The target is a peptide chain release factor N(5)-glutamine methyltransferase from Eubacteriales.

Target sequence: MPRPDTEPLVEEIIELTKDKKMLNIVDIGTGSGAISVSLAKYIDNCHVYSLDISEKALSIGKKNAISNKVNSKIDFIESNLFSGIKDKNIKLDLIVSNPPYIRKKDIDTLHTQVKDYEPYIALEGGEDGLDFYRSITKESVCYLKDGGILAFEVGHDQAKDVYDIMKDNGYSKIYTKKDLQGIDRVVIGYKL

Starting nanobody, numbered sequentially along the chain: QVQLVESGGGLVQAGGSLRLSCAASGFTFSLLMTWWYRQAPGKEREWVAAIEYDGAYTWYADSVKGRFTISRDNAKNTVYLQMNSLKPEDTAVYYCNVLTRSRSRGVEDYWGQGTQVTVSA

Predicted complex (target, then binder):
């Protein structure tokens, strides 16, 4: 029976934050809440804002937080990227995301019935699979404290492109973390 | 097709003021969140301020909060950065930046050419 391993993203965040006292964290595109629940479980003094556009995903995330006894540490918020927190005047220590990175060519068989210009269109990752990374990185500078961390899980062969996206938006000390197979899976950057 | 042109830079004494403009063309600018960045010689690009498409929300880097004000006039497709109480450490090239989202082209990042601000002691 395969046992889930700690994701390289979650492991790296826990290591980076082990000496910090109080953390405000956002998980963009939280899905079932796996990252949020793991961070809330292993980081003693944190509060997590778990954001997703899908109410169904948030409902699942809430159930998972309760099952893991971390629900008091997590707010689940319906949000298009950061929209659900923009009026909360929050300064964040960490933004984390494992966004969908499906390339357009991998979706071409799907029916799409949206207009060319709609701000709430579910992102498909774009032609190169990077649209979520571009959007999250660009908006993140408005919400992170100086010294705050932006952390992504990345797909196969995306690490360099995500590194460059962060660099172009003023992030520094940018590095990658590999999984056990030696594949770059995590990109970390610091605001200033 | 999107073009951004910054203007309003120049030389100013410490404690003085400048107003930067970012004029946009070639897209529906009134739908775009806009960022100001700056880059001093030998330093990495640094975020300064941002404004939501309708102006309802603004954000500022800690280093400029209380001194700089971002605003917009969507009828003129222009975003402004009013810079007061300028310090020599504000010396940089200032860039405006937008991110477009469309179904046909996805997410695209557009930068202006920049305008130089020099603050003398």
């Amino acid at each position: 029976m395969p046992r889930p391993d700690t994701e390289p993203l979650v492991e790296e965040i826990i290591e980076l934050t082990k000496d910090k006292k109080m953390l405000n964290i956002v998980d963009i595109g939280t899905g079932s809440g796996a990252i949020s629940v793991s961070l809330a479980k292993y980081i003693d003094n944190c509060h997590v804002y778990s954001l997703d556009i899908s109410e169904k995903a948030l409902s699942i995330g809430k159930k998972n937080a309760i099952s893991n006894k971390v629900n008091s540490k997590i707010d689940f918020i319906e949000s298009n990227l950061f929209s659900g927190i923009k009026d909360k005047n929050i300064k964040l220590d960490l933004i984390v995301s494992n966004p969908p990175y499906i390339r357009k060519k991998d979706i071409d068989t799907l029916h799409t019935q949206v207009k060319d210009y709609e701000p709430y269109i579910a992102l498909e990752g774009g032609e190169d699979g990077l649209d979520f990374y571009r959007s999250i990185t660009k908006e993140s500078v408005c919400y992170l404290k100086d010294g705050g961390i932006l952390a992504f899980e990345v797909g196969h062969d995306q690490a360099k492109d995500v590194y460059d996206i962060m660099k172009d938006n003023g992030y520094s000390k940018i590095y990658t973390k590999k999984d056990l197979q030696g594949i770059d899976r995590v990109v970390i950057g610091y605001k200033l | 097709q999107v073009q951004l042109v910054e203007s309003g830079g120049g030389l100013v004494q410490a404690g003085g003021s400048l107003r930067l403009s970012c004029a946009a063309s070639g897209f529906t600018f009134s739908l775009l969140m806009t960022w100001w960045y700056r880059q001093a010689p030998g330093k990495e690009r640094e975020w300064v301020a941002a404004i939501e498409y309708d102006g309802a929300y603004t954000w500022y880097a800690d280093s400029v909060k209380g001194r700089f004000t971002i605003s917009r006039d969507n009828a003129k497709n222009t975003v402004y950065l009013q810079m007061n109480s300028l310090k020599p450490e504000d010396t940089a090239v200032y860039y405006c930046n937008v991110l477009t989202r469309s179904r046909s082209r996805g997410v695209e990042d557009y930068w202006g050419q920049g305008t130089q601000v020099t603050v003398s002691a």

Every structure and binding outcome described here is computed, not measured.

## Mutant 1

How does Gly106Asn stack up against the starting nanobody?

Result: Far behind it in predicted binding. Gly106, in CDR3, only grazes the target's Asp131, and the mutant has no reliable docked position. The loop may need glycine's flexibility in this sequence context.

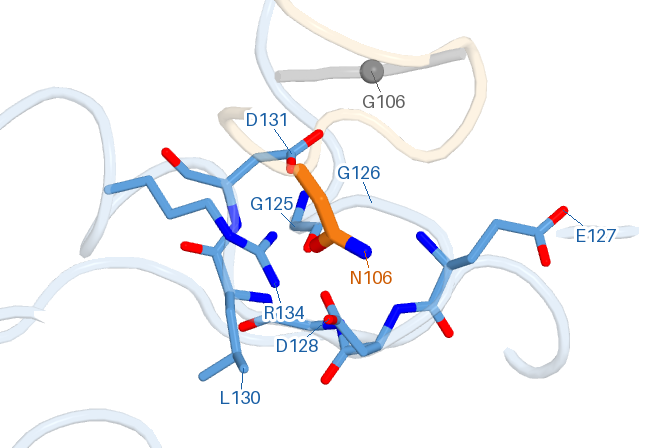
Gly106Asn overlaid on the earlier pose near Asp128 and Asp131, with the old residue gray, the new one orange and target residues blue. The close-ups each come from a single predicted structure, whose polar contacts are dashed; the text counts only contacts that most of the models share.

## Mutant 2

What would you expect from Arg103Gly?

Result: Expect weaker binding. Arg103, in CDR3, brushes the target's Lys115 and Asp116, while the mutant's placement is uncertain. Glycine removes a charge and may loosen the loop.

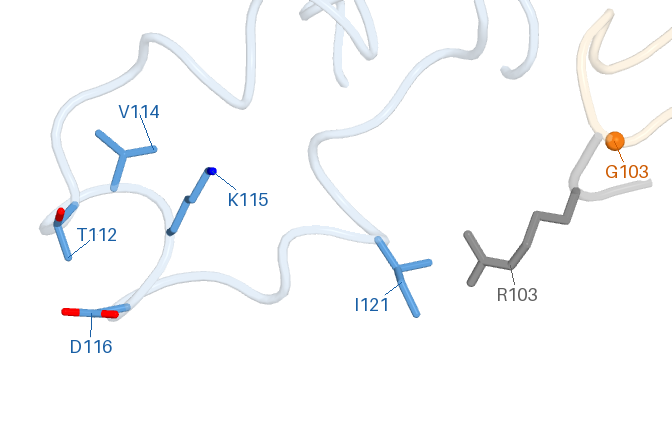
Arg103Gly with the target's Lys115 and Asp116.

## Mutant 3

Does Trp35Leu/Leu99Ile gain or lose affinity?

Result: It loses a great deal of predicted affinity. Trp35, in CDR1, lies against the target's Lys138 and Glu139 and hydrogen-bonds to the Lys138 backbone. Leu99, in CDR3, also rests on that lysine. No dependable complex emerges. Leucine lacks tryptophan's broad ring and hydrogen-bond donor, but either substitution could be responsible.

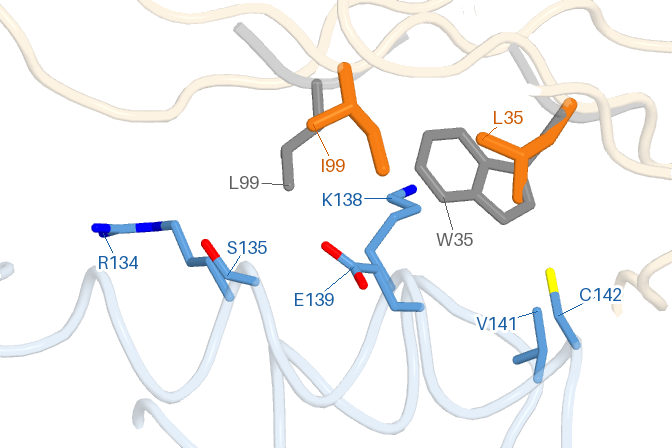
Trp35Leu/Leu99Ile overlaid on the earlier pose near the target's Lys138 and Glu139.

## Mutant 4

How does Tyr57Met/Ser104Arg compare with the parent sequence, still the starting design?

Result: Far behind it in modelled binding. Tyr57, in CDR2, covers the target's Lys86 and Asp87, whereas Ser104, in CDR3, has no lasting contact. The mutant cannot be placed reliably. Losing the flat ring may matter, as may the added arginine.

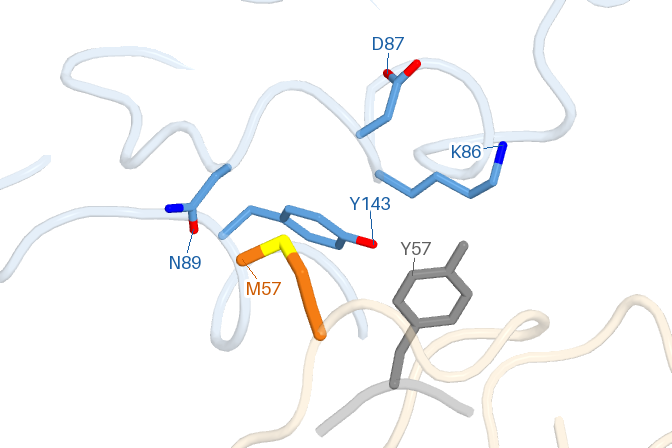
Tyr57Met with the target's Lys86 and Asp87.

## Mutant 5

What would you expect from Trp59Phe/Val107Tyr?

Result: Expect much weaker binding. Trp59, in CDR2, sits against the target's Cys142 and Tyr143. Val107, in CDR3, nestles against the target's Asp131 and Arg134, its backbone hydrogen-bonding to Asp131. The mutant docks ambiguously, perhaps because phenylalanine covers too little or tyrosine crowds the helix.

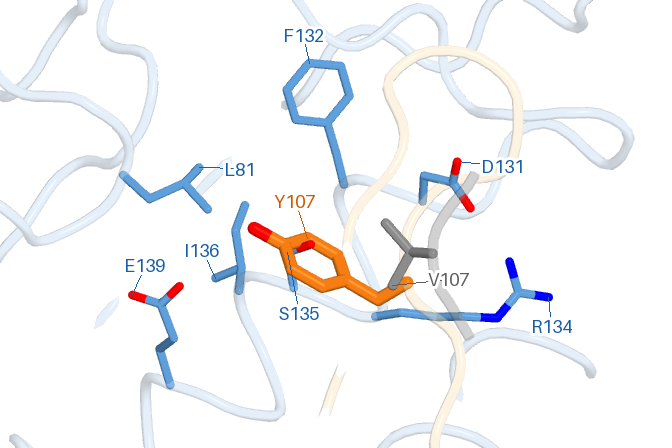
Val107Tyr overlaid on the earlier pose near the target's Asp131 and Arg134.

## Mutant 6

Does Arg101Thr gain or lose affinity?

Result: It loses heavily in predicted affinity. Arg101, in CDR3, hydrogen-bonds to the target's Ser135 and forms a salt bridge with Glu139. The mutant finds no convincing fit, probably because threonine has neither the reach nor the charge.

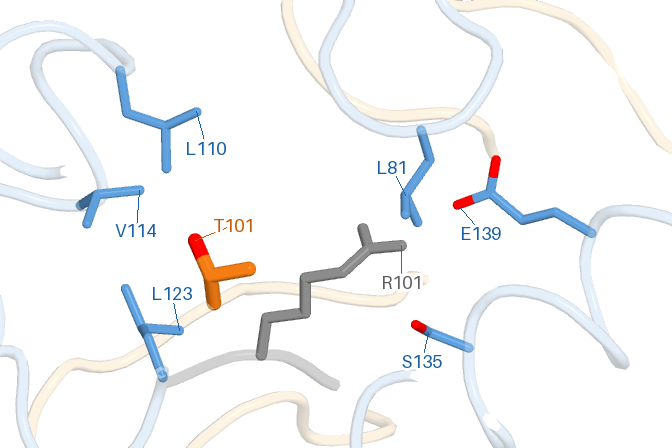
Arg101Thr with the target's Ser135 and Glu139.

## Mutant 7

How does Leu31Tyr stack up against the parent sequence?

Result: Far behind it in computed binding. Leu31, in CDR1, has no persistent target contact, yet tyrosine leaves the binding mode unresolved. The contacts do not explain this.

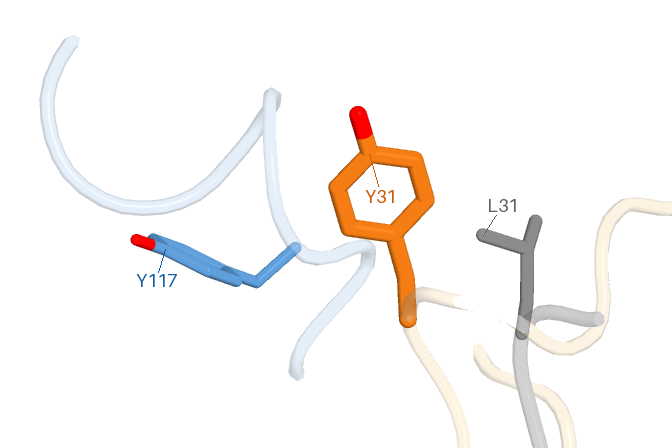
Leu31Tyr with the target's Tyr117.

## Mutant 8

What would you expect from Phe27Gln/Arg101Ile?

Result: Expect far weaker binding. Phe27, in CDR1, makes no regular target contact, and isoleucine cannot reproduce Arg101's polar bonds to the target's Ser135 and Glu139. No trustworthy pose results. Arginine's removal is a plausible cause, though Gln27 may contribute.

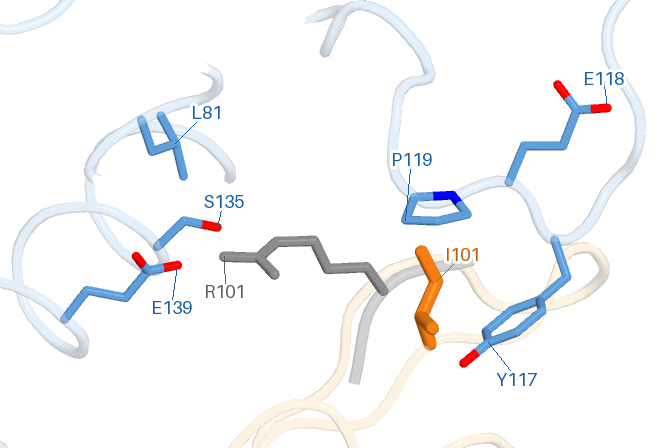
Arg101Ile overlaid on the earlier pose near the target's Ser135 and Glu139.

## Mutant 9

Does Arg101Ser gain or lose affinity?

Result: Predicted affinity falls sharply. The docking is again uncertain, and serine cannot replace the salt bridge to the target's Glu139. As with threonine, a short hydroxyl-bearing side chain seems insufficient.

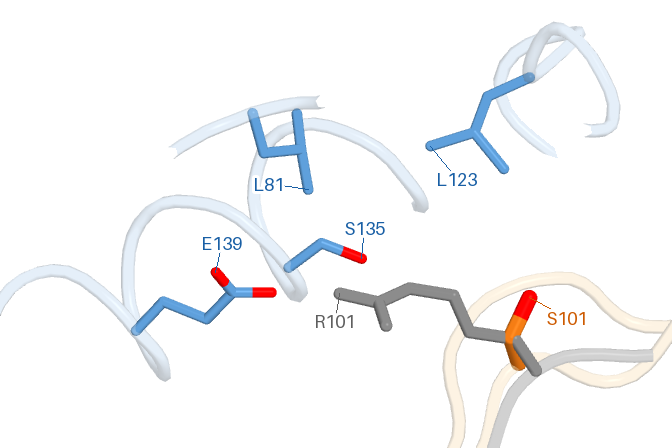
Arg101Ser overlaid on the earlier pose near the target's Ser135 and Glu139.

## Mutant 10

How does Glu52Asp compare with the parent sequence?

Result: Ahead of it in predicted binding. Glu52, in CDR2, forms a salt bridge with the target's Lys86. Aspartate keeps it and also packs against the lysine, suggesting that the shorter acid fits more snugly. Although Arg101 loses its hydrogen bond to the target's Ser135, this mutant becomes the parent sequence.

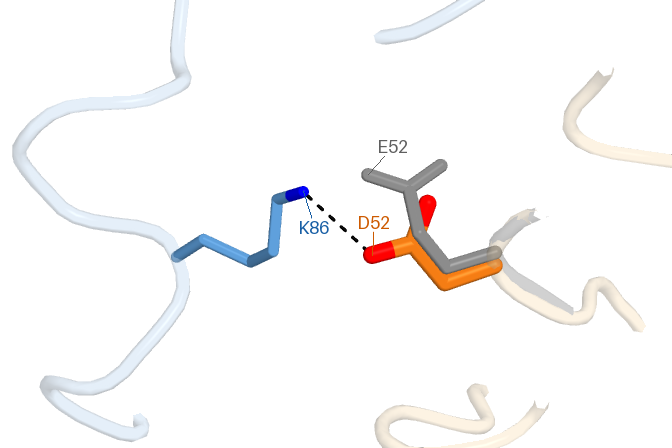
Glu52Asp with the target's Lys86.

## Mutant 11

What would you expect from adding Leu32Ile/Gly106Asn?

Result: Expect stronger binding. Position 32, in CDR1, has no steady contact before or after. Where Gly106 merely skimmed the target's Asp131, Asn106 hydrogen-bonds to the backbone of Glu127 and Asp128 and to the Asp128 side chain, against which it also packs. An amide suits this acidic target loop because it donates hydrogen bonds without adding negative charge.

The pose shifts. Arg101 gains a salt bridge with the target's Asp131, and Arg105 settles against Glu127. Framework Tyr37 leaves the target's Asn169 to hydrogen-bond with Lys138, while Trp35 loses its bond to that lysine's backbone.

Gly106Asn alone fared badly, so its effect appears to depend on Ile32, Asp52 or both. Both new substitutions join the parent sequence.

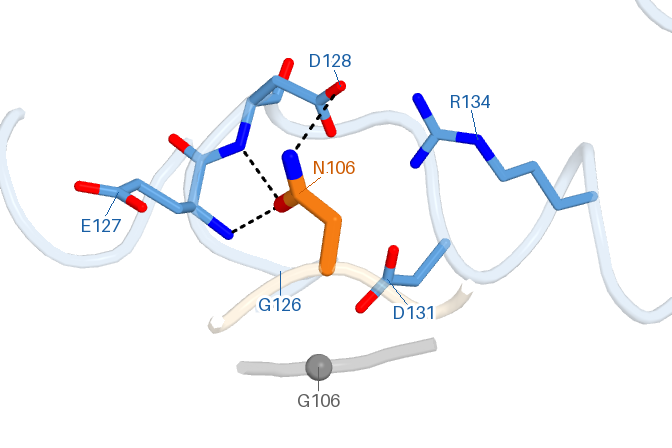
Gly106Asn with the target's Glu127, Asp128 and Asp131.

## Mutant 12

Does Thr28Val/Tyr53Lys gain or lose affinity?

Result: It gains predicted affinity. Position 28, in CDR1, has no steady contact either way, and Lys53, in CDR2, gives up tyrosine's glancing contact with the target's Lys86. Trp35 newly packs against the target's Cys142. The benefit may be indirect and cannot be assigned to either substitution. Both are carried forward.

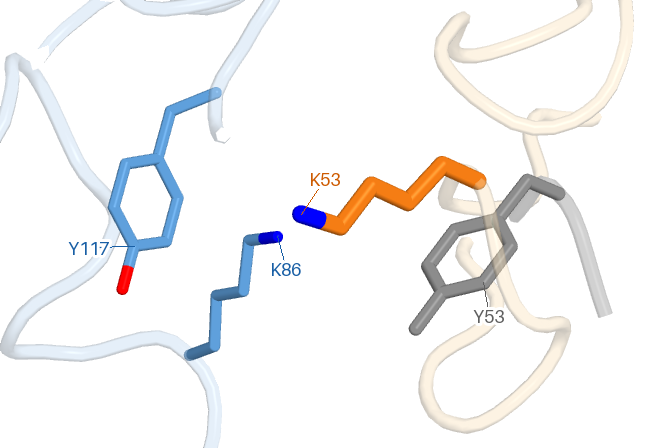
Tyr53Lys with the target's Lys86 and Tyr117.

## Mutant 13

How does Ala50Phe/Arg105Tyr stack up against the parent sequence?

Result: Far behind it in modelled binding. The nanobody docks differently. In CDR2, Ala50 lightly touches the target's Cys142, but Phe50 meets Ile60 instead. In CDR3, Arg105 packs and forms a salt bridge with the target's Glu127, while Tyr105 has no lasting partner. Crowding at 50, lost charge at 105, or both could explain the move.

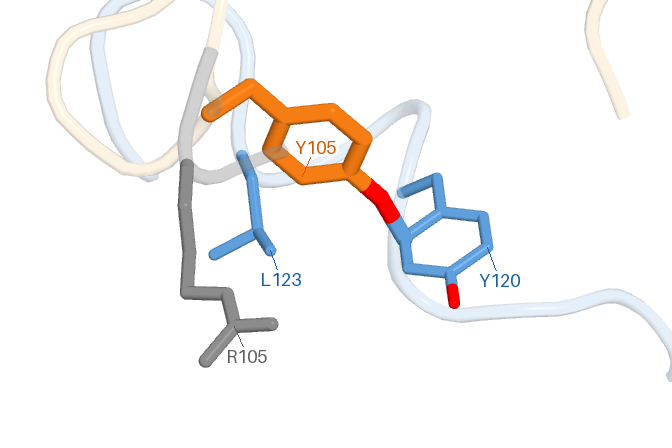
Arg105Tyr near the target's Tyr120 and Leu123, with the earlier binder overlaid on the new pose.

## Mutant 14

What would you expect from Leu31Ile?

Result: Expect weaker binding. Unlike leucine, Ile31 packs against the target's Pro119, but Trp35 loses its contact with the target's Cys142. An extra contact evidently need not help, and the parent sequence keeps leucine.

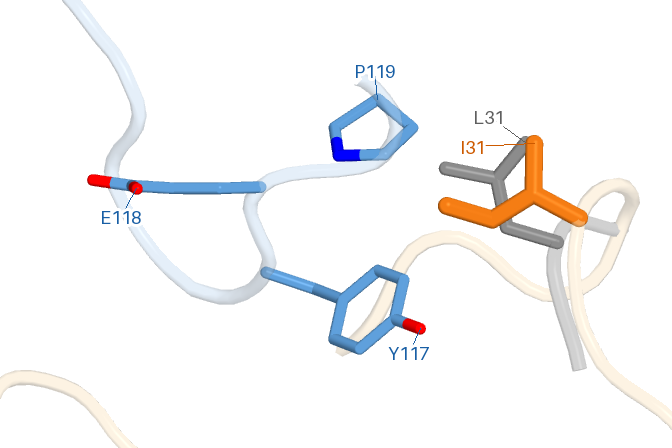
Leu31Ile with the target's Tyr117, Glu118 and Pro119.

## Mutant 15

Does Tyr57Phe/Arg101Ser gain or lose affinity?

Result: It loses predicted affinity. Phe57 preserves the packing on the target's Lys86 and Asp87, but Ser101 forfeits the salt bridge to Asp131. Trp35 leaves the target's Cys142 and regains its bond to the Lys138 backbone, while Tyr37 returns to Asn169, as in the starting design. Earlier mutants make arginine's loss the likelier cause, though it is not isolated here.

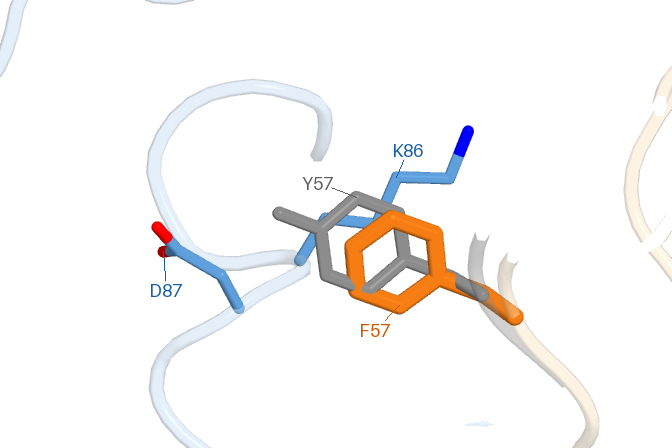
Tyr57Phe with the target's Lys86 and Asp87.

## Mutant 16

How does Trp59Phe/Arg101Leu compare with the parent sequence?

Result: Far behind it in predicted binding. In the parent, Trp59 spans the target's Lys86, Cys142 and Tyr143, and Arg101 pairs with Asp131. The mutant has no credible docked arrangement. The smaller ring and the missing charge could each contribute.

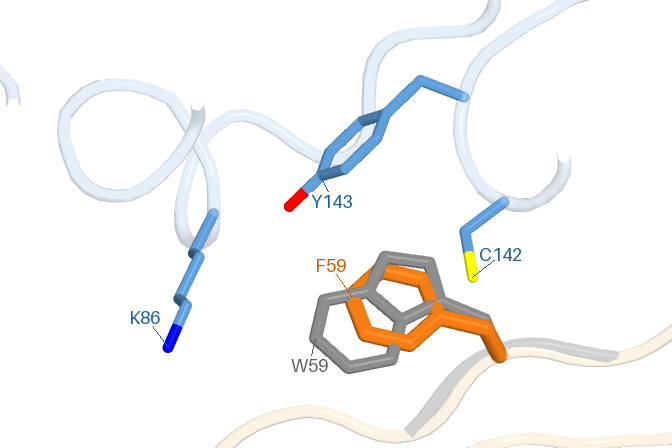
Trp59Phe overlaid on the earlier pose near the target's Lys86, Cys142 and Tyr143.

## What the predictions favor

The best design is mutant 12, carrying Thr28Val/Leu32Ile/Glu52Asp/Tyr53Lys/Gly106Asn. Its interface is confidently modelled, and its predicted binding is far better than the starting nanobody's.

Final sequence: QVQLVESGGGLVQAGGSLRLSCAASGFVFSLIMTWWYRQAPGKEREWVAAIDKDGAYTWYADSVKGRFTISRDNAKNTVYLQMNSLKPEDTAVYYCNVLTRSRSRNVEDYWGQGTQVTVSA

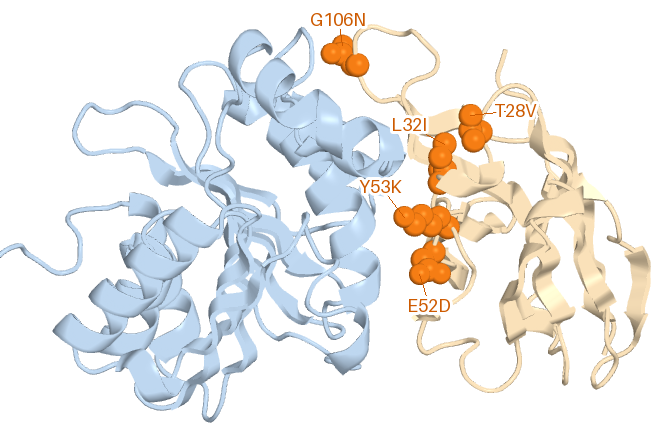
The final complex, with the target pale blue, the binder pale orange and the side chains that differ from the start as orange spheres.

The predictions favor a CDR3 that offers positive charge and hydrogen-bond donors to the target's acidic patch: Arg101 for Asp131, Arg105 for Glu127 and, in the final sequence context, Asn106 for the Glu127–Asp128 loop. The binder's compact Val107 fits against the target's Asp131 and Arg134.

The target's lysines take acidic and polar partners. Lys86 pairs better with aspartate than glutamate at binder position 52, and Lys138 is held by the binder's Tyr37, Asn97 and Asp109, with Leu99 alongside. The binder's aromatic Trp35, Trp47 and Trp59 surround the target's Cys142, and Tyr57 covers Lys86 and Asp87.

Above all, the predictions argue against replacing binder Arg101 with a short or hydrophobic residue. They also disfavor glycine at 103 and tyrosine or isoleucine at 31. Shrinking Trp35 or Trp59, removing the ring at 57, enlarging Ala50 or Val107, and neutralizing Arg105 all look risky, though each was tried only alongside another substitution.